# Shaping a minibinder for a HEPN AbiU2-like protein

Our target is a HEPN AbiU2-like domain-containing protein from Gammaproteobacteria.

Target sequence: MNFNSEKEAKSYALSATTKHASESDLLRRISECKRYQELFSDDLEQKNYWLKIEKECTEYLNSEKFKLGQYHSGIDELLLELIEIRALMYSFENVEVQSNPFQAYKLHSQWLSGNTYKIFAIYGKLLNSHKSDKSLKNVWCNVNNYLQIENFTTKEEVSQITEFIMGLKNNTSNVMKYRNKAIAHNEQQPNVQWSDVDRDLKGLCRAWSLITMWTSIGIMSPFDDNQVAFSGFEPVLTKQELASLKVARTEFLKQVRQWCTWNFVTGNLESERAPFAEISLRIKA

Starting binder: MSEEEAEELAFKVNRAVKTFINMFEYLAEEAGEKGDFETAEELAEQADILSEALKNGTTEEKAEAILEVYARYEEIDELIIKYGR

Here is the predicted structure of the unmutated complex.
Amino acid sequence: MNFNSEKEAKSYALSATTKHASESDLLRRISECKRYQELFSDDLEQKNYWLKIEKECTEYLNSEKFKLGQYHSGIDELLLELIEIRALMYSFENVEVQSNPFQAYKLHSQWLSGNTYKIFAIYGKLLNSHKSDKSLKNVWCNVNNYLQIENFTTKEEVSQITEFIMGLKNNTSNVMKYRNKAIAHNEQQPNVQWSDVDRDLKGLCRAWSLITMWTSIGIMSPFDDNQVAFSGFEPVLTKQELASLKVARTEFLKQVRQWCTWNFVTGNLESERAPFAEISLRIKA
Amino acid sequence: MSEEEAEELAFKVNRAVKTFINMFEYLAEEAGEKGDFETAEELAEQADILSEALKNGTTEEKAEAILEVYARYEEIDELIIKYGR
């Protein structure tokens, strides 16, 4: 895709974020757009920009998609869903409970199977090459040059991330090999670890973190310690076990913030431990 | 340090300062939108300090500014959780 300006390229990347907003959020945004139109009344270009955004929000607020609760899940939401799946699994992997409900019951295999198919669906949406799809693969391939021009990445970093994304797309990762074999035949016995998913997640988060910092649309921060994550386990787990699971979930989310926010933000500007930046400017080096 | 190593360090330091400016400006806006004006003002001041360093600072001065931000890691990480998205 060819862009006429950096502003157009950023607008394209922003369009890949989640479009979900509550009615109150949309109404607040509309009010802000009207305020900015007045603030920039002497700047026709700025005024028309905010008028355009106001119109788009109003049309969406009145649309059938909004009324039916249908909205586009952006790259940000897809990554957060993947992170949440892994955070829950990590919690049960790293907290010993006296009677693990998943290990003691057939529910475990169903839960793992559901998580596996959900993960594969998310990978598919993130890596889709169809030209009209705003997948992470398509967005990265269309905008990575601007990250170099704006000095957010080196040529080497772009090459490494592009190779990583294309490797996932071309089924060179253990997770993607398993996905393709498991879909084809029940006879396939690939050796895949959940750490393979975490390794892929680090790279996917790195690519998105670079885009979000370049566009200044914010930072990707995993969800807080959402209290509903373990709701319903009270009859089979103690209060202390539930608290330990929530702590483990929070620790996983802290690791993800370090992978995509702090290692990038705090100066891990180049790391052979790609796909996540590691701080090379640490004072103890 | 070779000239090439010094240029690479300068690039990395400049990117980190720009990234922190963007982060603090974003968090200041979010804090202000939620009515936490004291936090918003403090974060905007941090963004201004880093902006001055980017414009007029040496690579060493910018690196020191980055390390001072990192020294506040736990406090800033809590703000990212609270106001980040």

Every structure and every change in binding I describe is computed, not measured.

## Helix 1 and helix 3

We begin with Glu8 to Asp, Phe11 to Asn, Asn22 to Phe and Asp77 to Gln, and the binder is predicted to grip far worse. Glu8 has no lasting contact, but Phe11 rests on target Asn151, Thr153 and Thr154, Asn22 hydrogen-bonds to the target's Met213 backbone, and Asp77 pairs with target Arg257. The mutant has no reliable pose, so we cannot see which of these fails. The start remains our baseline.

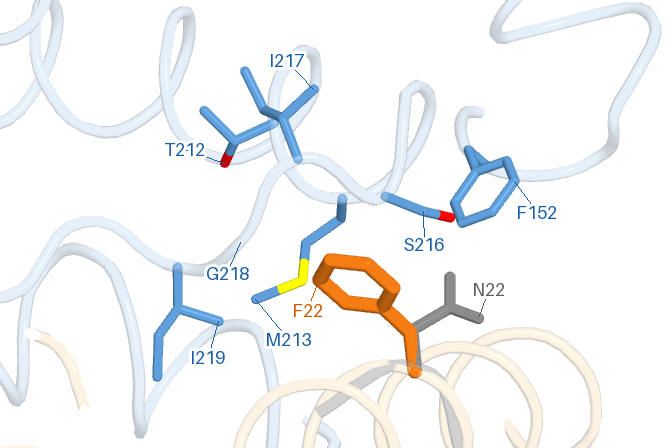
Asn22 to Phe near target Met213 and Ser216, with the old side chain gray, the new one orange and target residues blue. The close-ups each come from a single predicted structure, whose polar contacts are dashed; the text follows the consensus of the predictions, so the two can differ.

Changing Glu41 to Ala and Ile66 to Val helps predicted binding greatly. Ile66 only grazes target Thr266, and neither new residue holds a contact. Elsewhere, binder Arg15 gains target Trp214, and binder Lys18 reaches target Glu150 and Phe152, although a salt bridge to target Lys254 goes. The benefit may therefore be indirect. Both mutations enter the baseline.

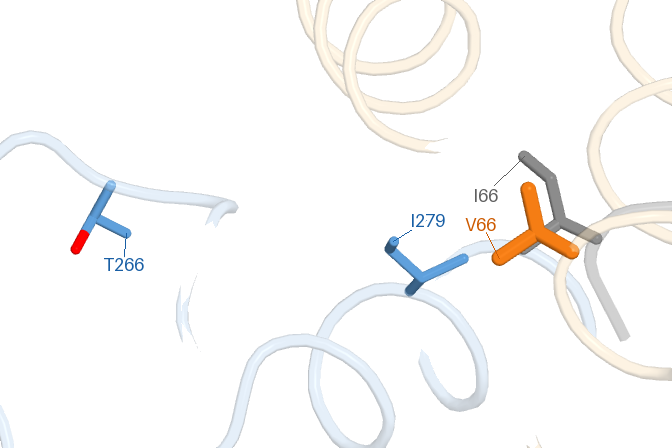
Ile66 to Val near target Thr266 and Ile279.

Next come Phe11 to Val, Leu67 to Tyr, Tyr73 to Leu and Ile80 to Thr. The computed verdict is a badly impaired binder, with no dependable placement. In the baseline, Phe11 covers target residues 151 to 154, while Leu67, Tyr73 and Ile80 lean on target Ile283, Trp262 and Ile219 respectively. Shrinking three of these side chains plausibly costs packing.

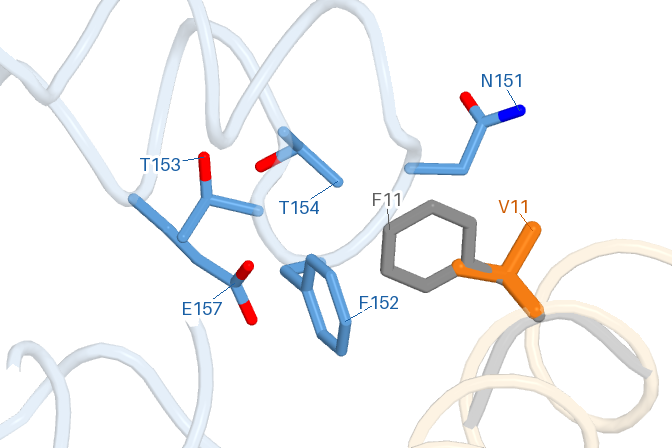
Phe11 to Val beside target Asn151 through Thr154.

With Leu9 to Phe, Lys12 to Thr, Lys18 to Glu and Ala63 to Ser, the modelled grip is far worse, and the pose is uncertain. Lys12 had a salt bridge to target Glu278, and Lys18 donated a hydrogen bond to the target's Glu150 backbone. Their replacements suit neither job, though disturbed packing on target Arg282 and Ile283 may also matter.

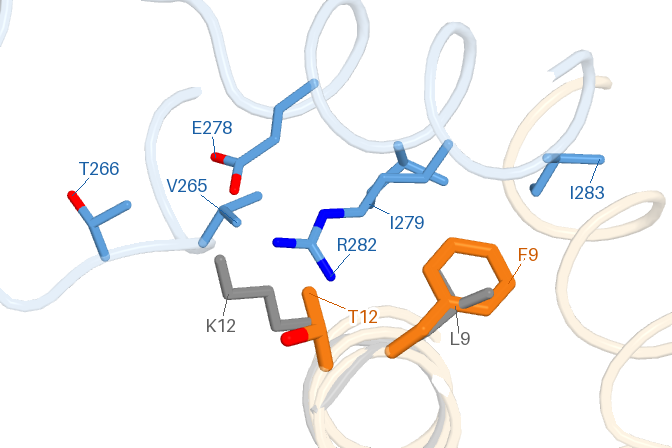
Lys12 to Thr and Leu9 to Phe near target Glu278 and Arg282.

Changing Ala16 to Val, Asp77 to Gly, Ile80 to Gln and Ile81 to Val hurts predicted binding severely. The binder sits differently, with Val16 on target Phe264 and Ile279, and Gln80 against target Ile219. Positions 77 and 81 both let go of target Arg257, and glycine may also loosen helix 3.

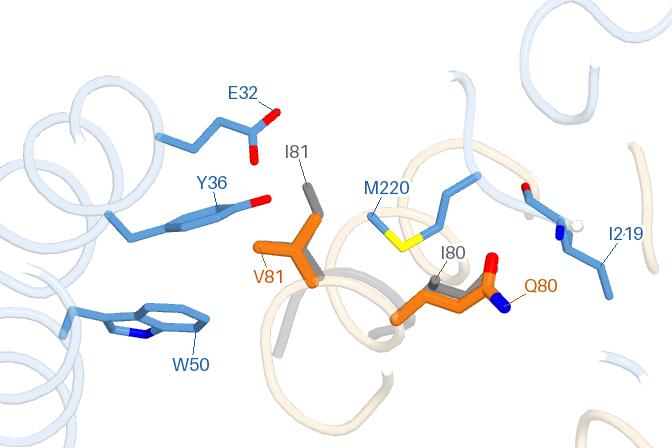
Ile80 to Gln and Ile81 to Val with target Glu32, Tyr36 and Ile219.

## Around the target's loop at Ile219

Take Glu5 to Ser, Leu9 to Met, Asn22 to Asp and Tyr26 to Glu. The prediction is a much poorer binder that cannot be placed with confidence. Asn22 had hydrogen-bonded to target Met213 and Ser216, and Tyr26 lay along target Ile217, Gly218 and Ile219. Two acids probably fit poorly against a backbone carbonyl and a greasy loop.

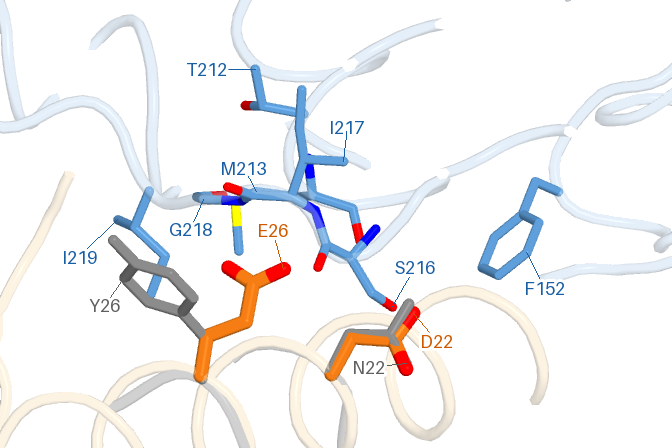
Tyr26 to Glu and Asn22 to Asp beside target Met213 and Ser216 through Ile219.

With Met23 to Tyr and Ala63 to Leu, we expect a weaker grip. Tyr23 keeps methionine's partners, target Met213 and Ile219, while Leu63 keeps target Ile283 and adds Ile279. These contacts do not explain the drop. Notice that touching more of the target is no guarantee.

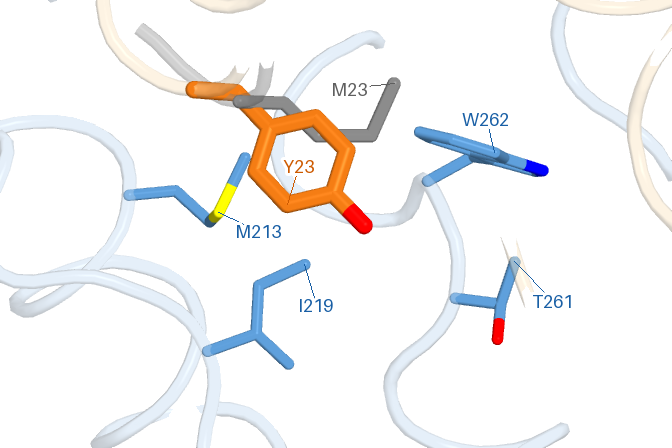
Met23 to Tyr beside target Met213 and Ile219.

The combination of Glu5 to Leu, Ala16 to Asp, Tyr26 to Leu and Tyr73 to Pro does heavy damage to computed binding, and no trustworthy pose emerges. We remove the rings that met the target's Ile219 loop and Trp262, and put a charge near its Ile279. Proline may kink helix 3 as well.

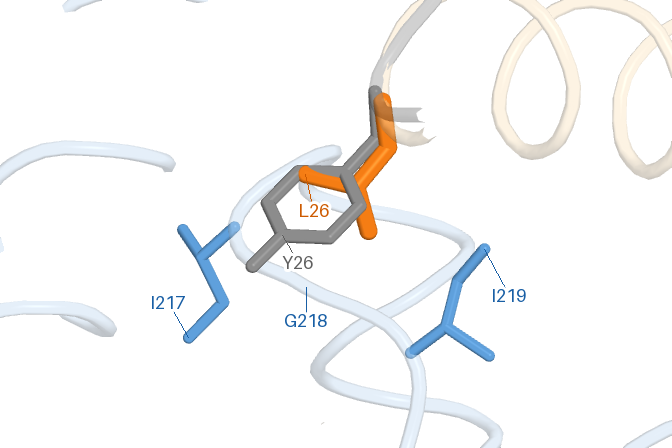
Tyr26 to Leu beside target Ile217, Gly218 and Ile219.

Now consider Phe11 to Gln and Arg85 to Leu. Our predicted verdict is a greatly impaired binder, without a settled pose. Arg85 held target Ile219 and Ser221 through backbone hydrogen bonds, which leucine could in principle keep. That makes me suspect the loss of the Phe11 ring, although this pair cannot prove it.

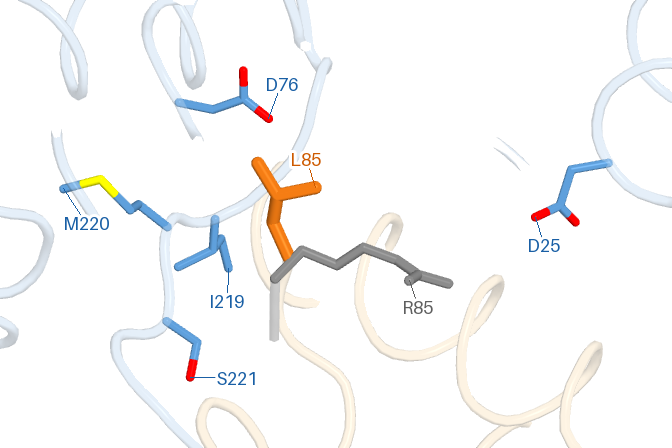
Arg85 to Leu near target Asp76, Ile219 and Ser221.

## Facing the target's Phe152

With Arg15 to Met and Lys18 to Val, the binder is modelled to hold on far less well, and its position is unresolved. Both original side chains lie against target Phe152 and donate hydrogen bonds to the target backbone, and Arg15 also pairs with target Glu157. Hydrophobic replacements cannot supply those polar links, which likely explains the loss.

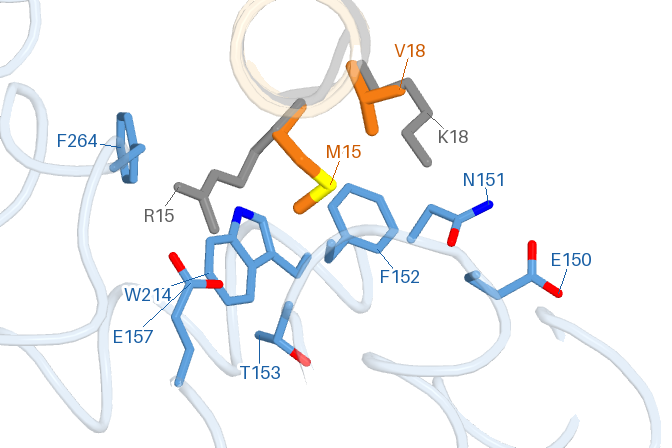
Arg15 to Met and Lys18 to Val near target Glu150, Phe152 and Glu157.

Changing Glu5 to Gly, Phe11 to Val, Asn22 to Glu and Ile81 to Leu sharply lowers predicted binding. In a different pose, Val11 misses target Thr154, Glu22 lacks asparagine's hydrogen bonds, and Leu81 leaves target Arg257. Any of these could contribute.

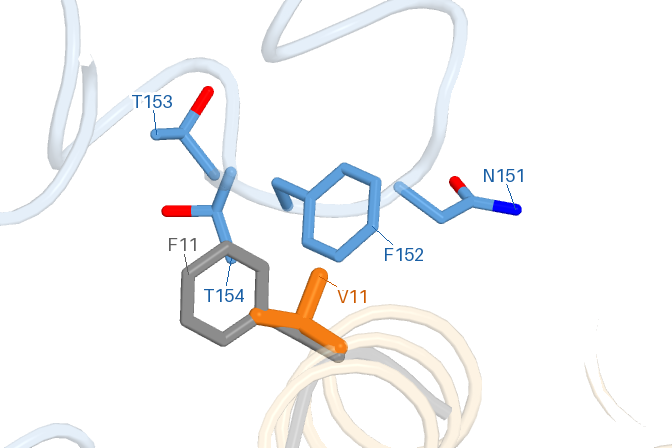
Phe11 to Val with target Asn151, Phe152, Thr153 and Thr154.

## The end of helix 1 and the outer surface

Here are Glu25 to Ser and Glu45 to Arg. The computed verdict is an improved binder, and it becomes the baseline. Neither position makes a lasting contact before or after, so contacts offer no explanation. Making this acidic binder less negative might help.

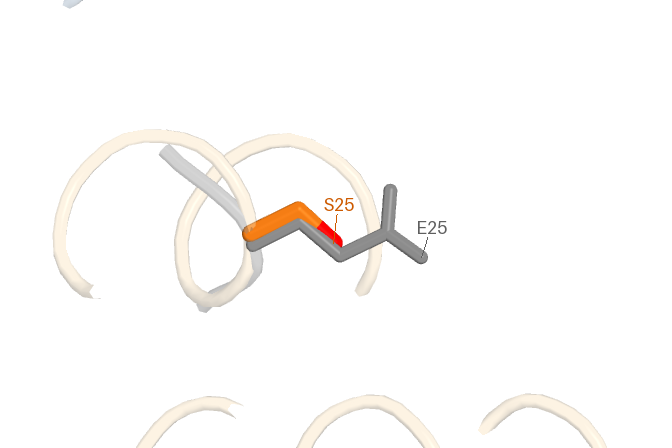
Glu25 to Ser, with no target residue near enough to draw.

With Asn22 to Glu and Glu30 to Ile, the predicted grip is far worse. Glu22 still touches target Met213 but cannot donate the hydrogen bond to its backbone. Ile30 finds target Arg28, yet the pose shifts, and binder Arg15 and Thr19 both lose target Trp214. Perhaps asparagine helps keep the helix in register.

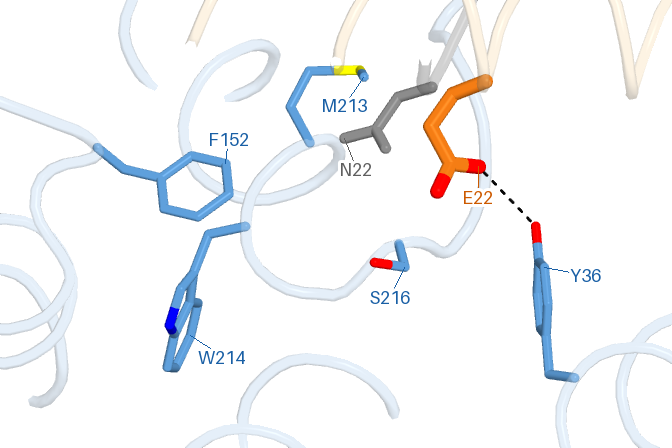
Asn22 to Glu near target Met213, Trp214 and Ser216.

## Helix 3, the tail and their helix 1 neighbors

Changing Glu60 to Arg and Asp77 to Leu is roughly neutral for predicted binding, so the baseline stands. Leu77 stays against target Arg257 without the salt bridge, while Arg60 adds a hydrogen bond to the target's Ile283 backbone. Gains and losses may cancel, or that bridge may be dispensable.

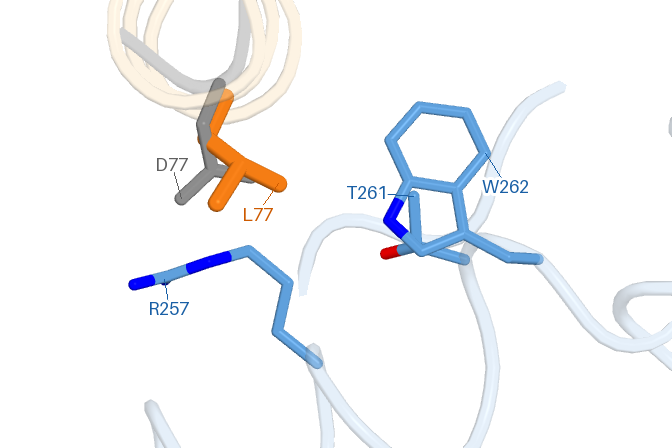
Asp77 to Leu near target Arg257, Thr261 and Trp262.

For Asn22 to Val and Tyr26 to Ser, the modelled verdict is an impaired binder. Val22 sits against target Met213 and Ser216 without the hydrogen bond, and little Ser26 only brushes the loop that tyrosine covered. Binder Thr19 also loses its packing on target Trp214. Either mutation could be responsible.

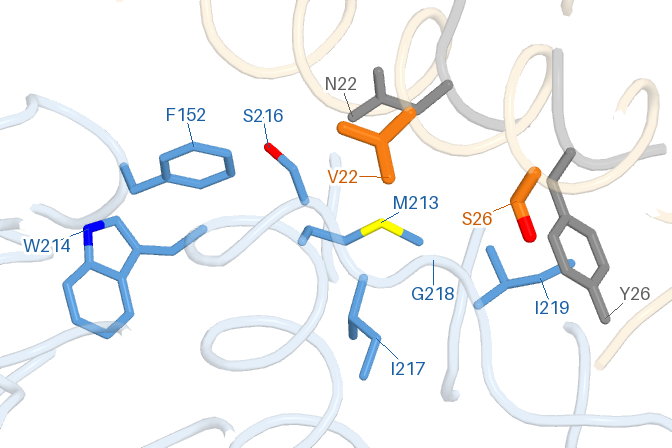
Asn22 to Val and Tyr26 to Ser beside target Met213 and Ser216 through Ile219.

With Leu9 to Tyr, Leu67 to Glu, Tyr73 to Trp and Arg85 to Tyr, the binder is predicted to grip better, in a shifted pose. Tyr85 gives up a salt bridge to target Asp76 but keeps the backbone bonds, nestles against target Gly218 through Met220, and hydrogen-bonds to target Trp208. Glu67 trades packing for a salt bridge with target Arg282. Position 73 moves from target Gln258 and Trp262 to Val265, while Tyr9 largely leaves the target. We cannot credit any one mutation, and all four go forward.

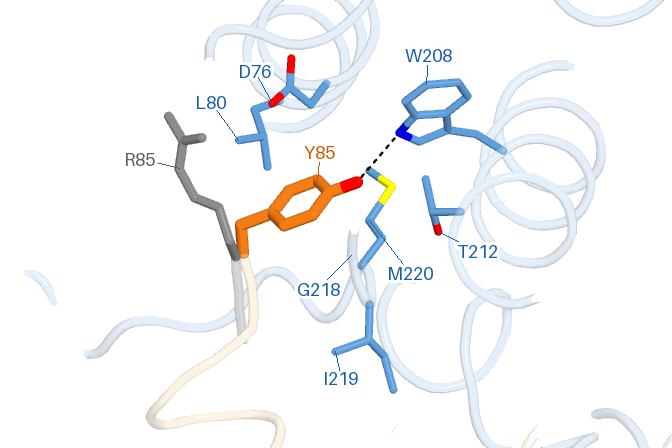
Arg85 to Tyr among target Asp76, Trp208, Ile219 and Met220.

Changing Lys18 to Ile and Ile80 to Trp hurts computed binding badly and leaves no convincing pose. Isoleucine cannot make lysine's bond to the target's Glu150 backbone, and tryptophan may be too bulky where Ile80 met target Ile219. We keep the baseline.

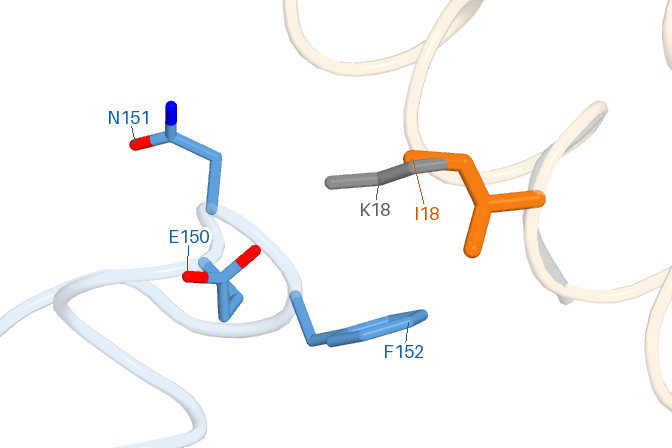
Lys18 to Ile near target Glu150, Asn151 and Phe152.

## The whole interface

Our best design carries Leu9 to Tyr, Glu25 to Ser, Glu41 to Ala, Glu45 to Arg, Ile66 to Val, Leu67 to Glu, Tyr73 to Trp and Arg85 to Tyr. It is predicted to bind far better than the start, through a confidently modelled interface.

Its sequence: MSEEEAEEYAFKVNRAVKTFINMFSYLAEEAGEKGDFETAAELARQADILSEALKNGTTEEKAEAVEEVYARWEEIDELIIKYGY

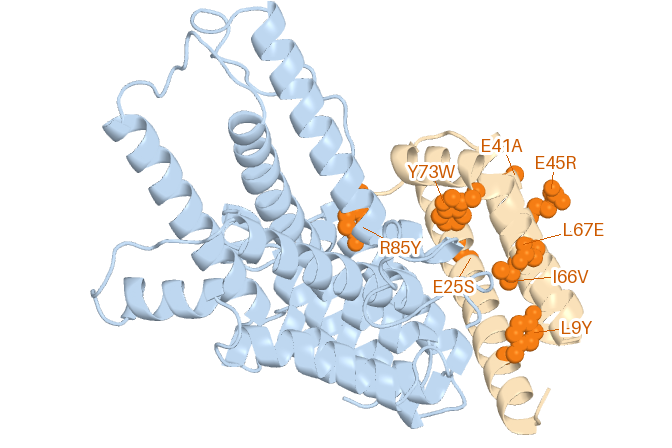
The final complex, with the target pale blue, the binder pale orange and side chains that differ from the start as orange spheres.

So what does this target want? On binder helix 1, the predictions favor an aromatic ring at 11 and long, positive hydrogen-bond donors at 15 and 18, all around target Glu150 to Glu157. They favor a small amide at 22 for the target's Met213 backbone, and tyrosine at 26 over its Ile219 loop.

Further along, the favored combination has an acid at 67 facing target Arg282, tryptophan at 73, isoleucines at 80 and 81, and tyrosine at 85 reaching target Trp208. The charge at 77 looks negotiable.

Because the mutations come in groups, each preference is an inference. Still, the predictions consistently go against mutants that remove the ring at 11 or 26, replace the lysine at 18, or put an acid at 22.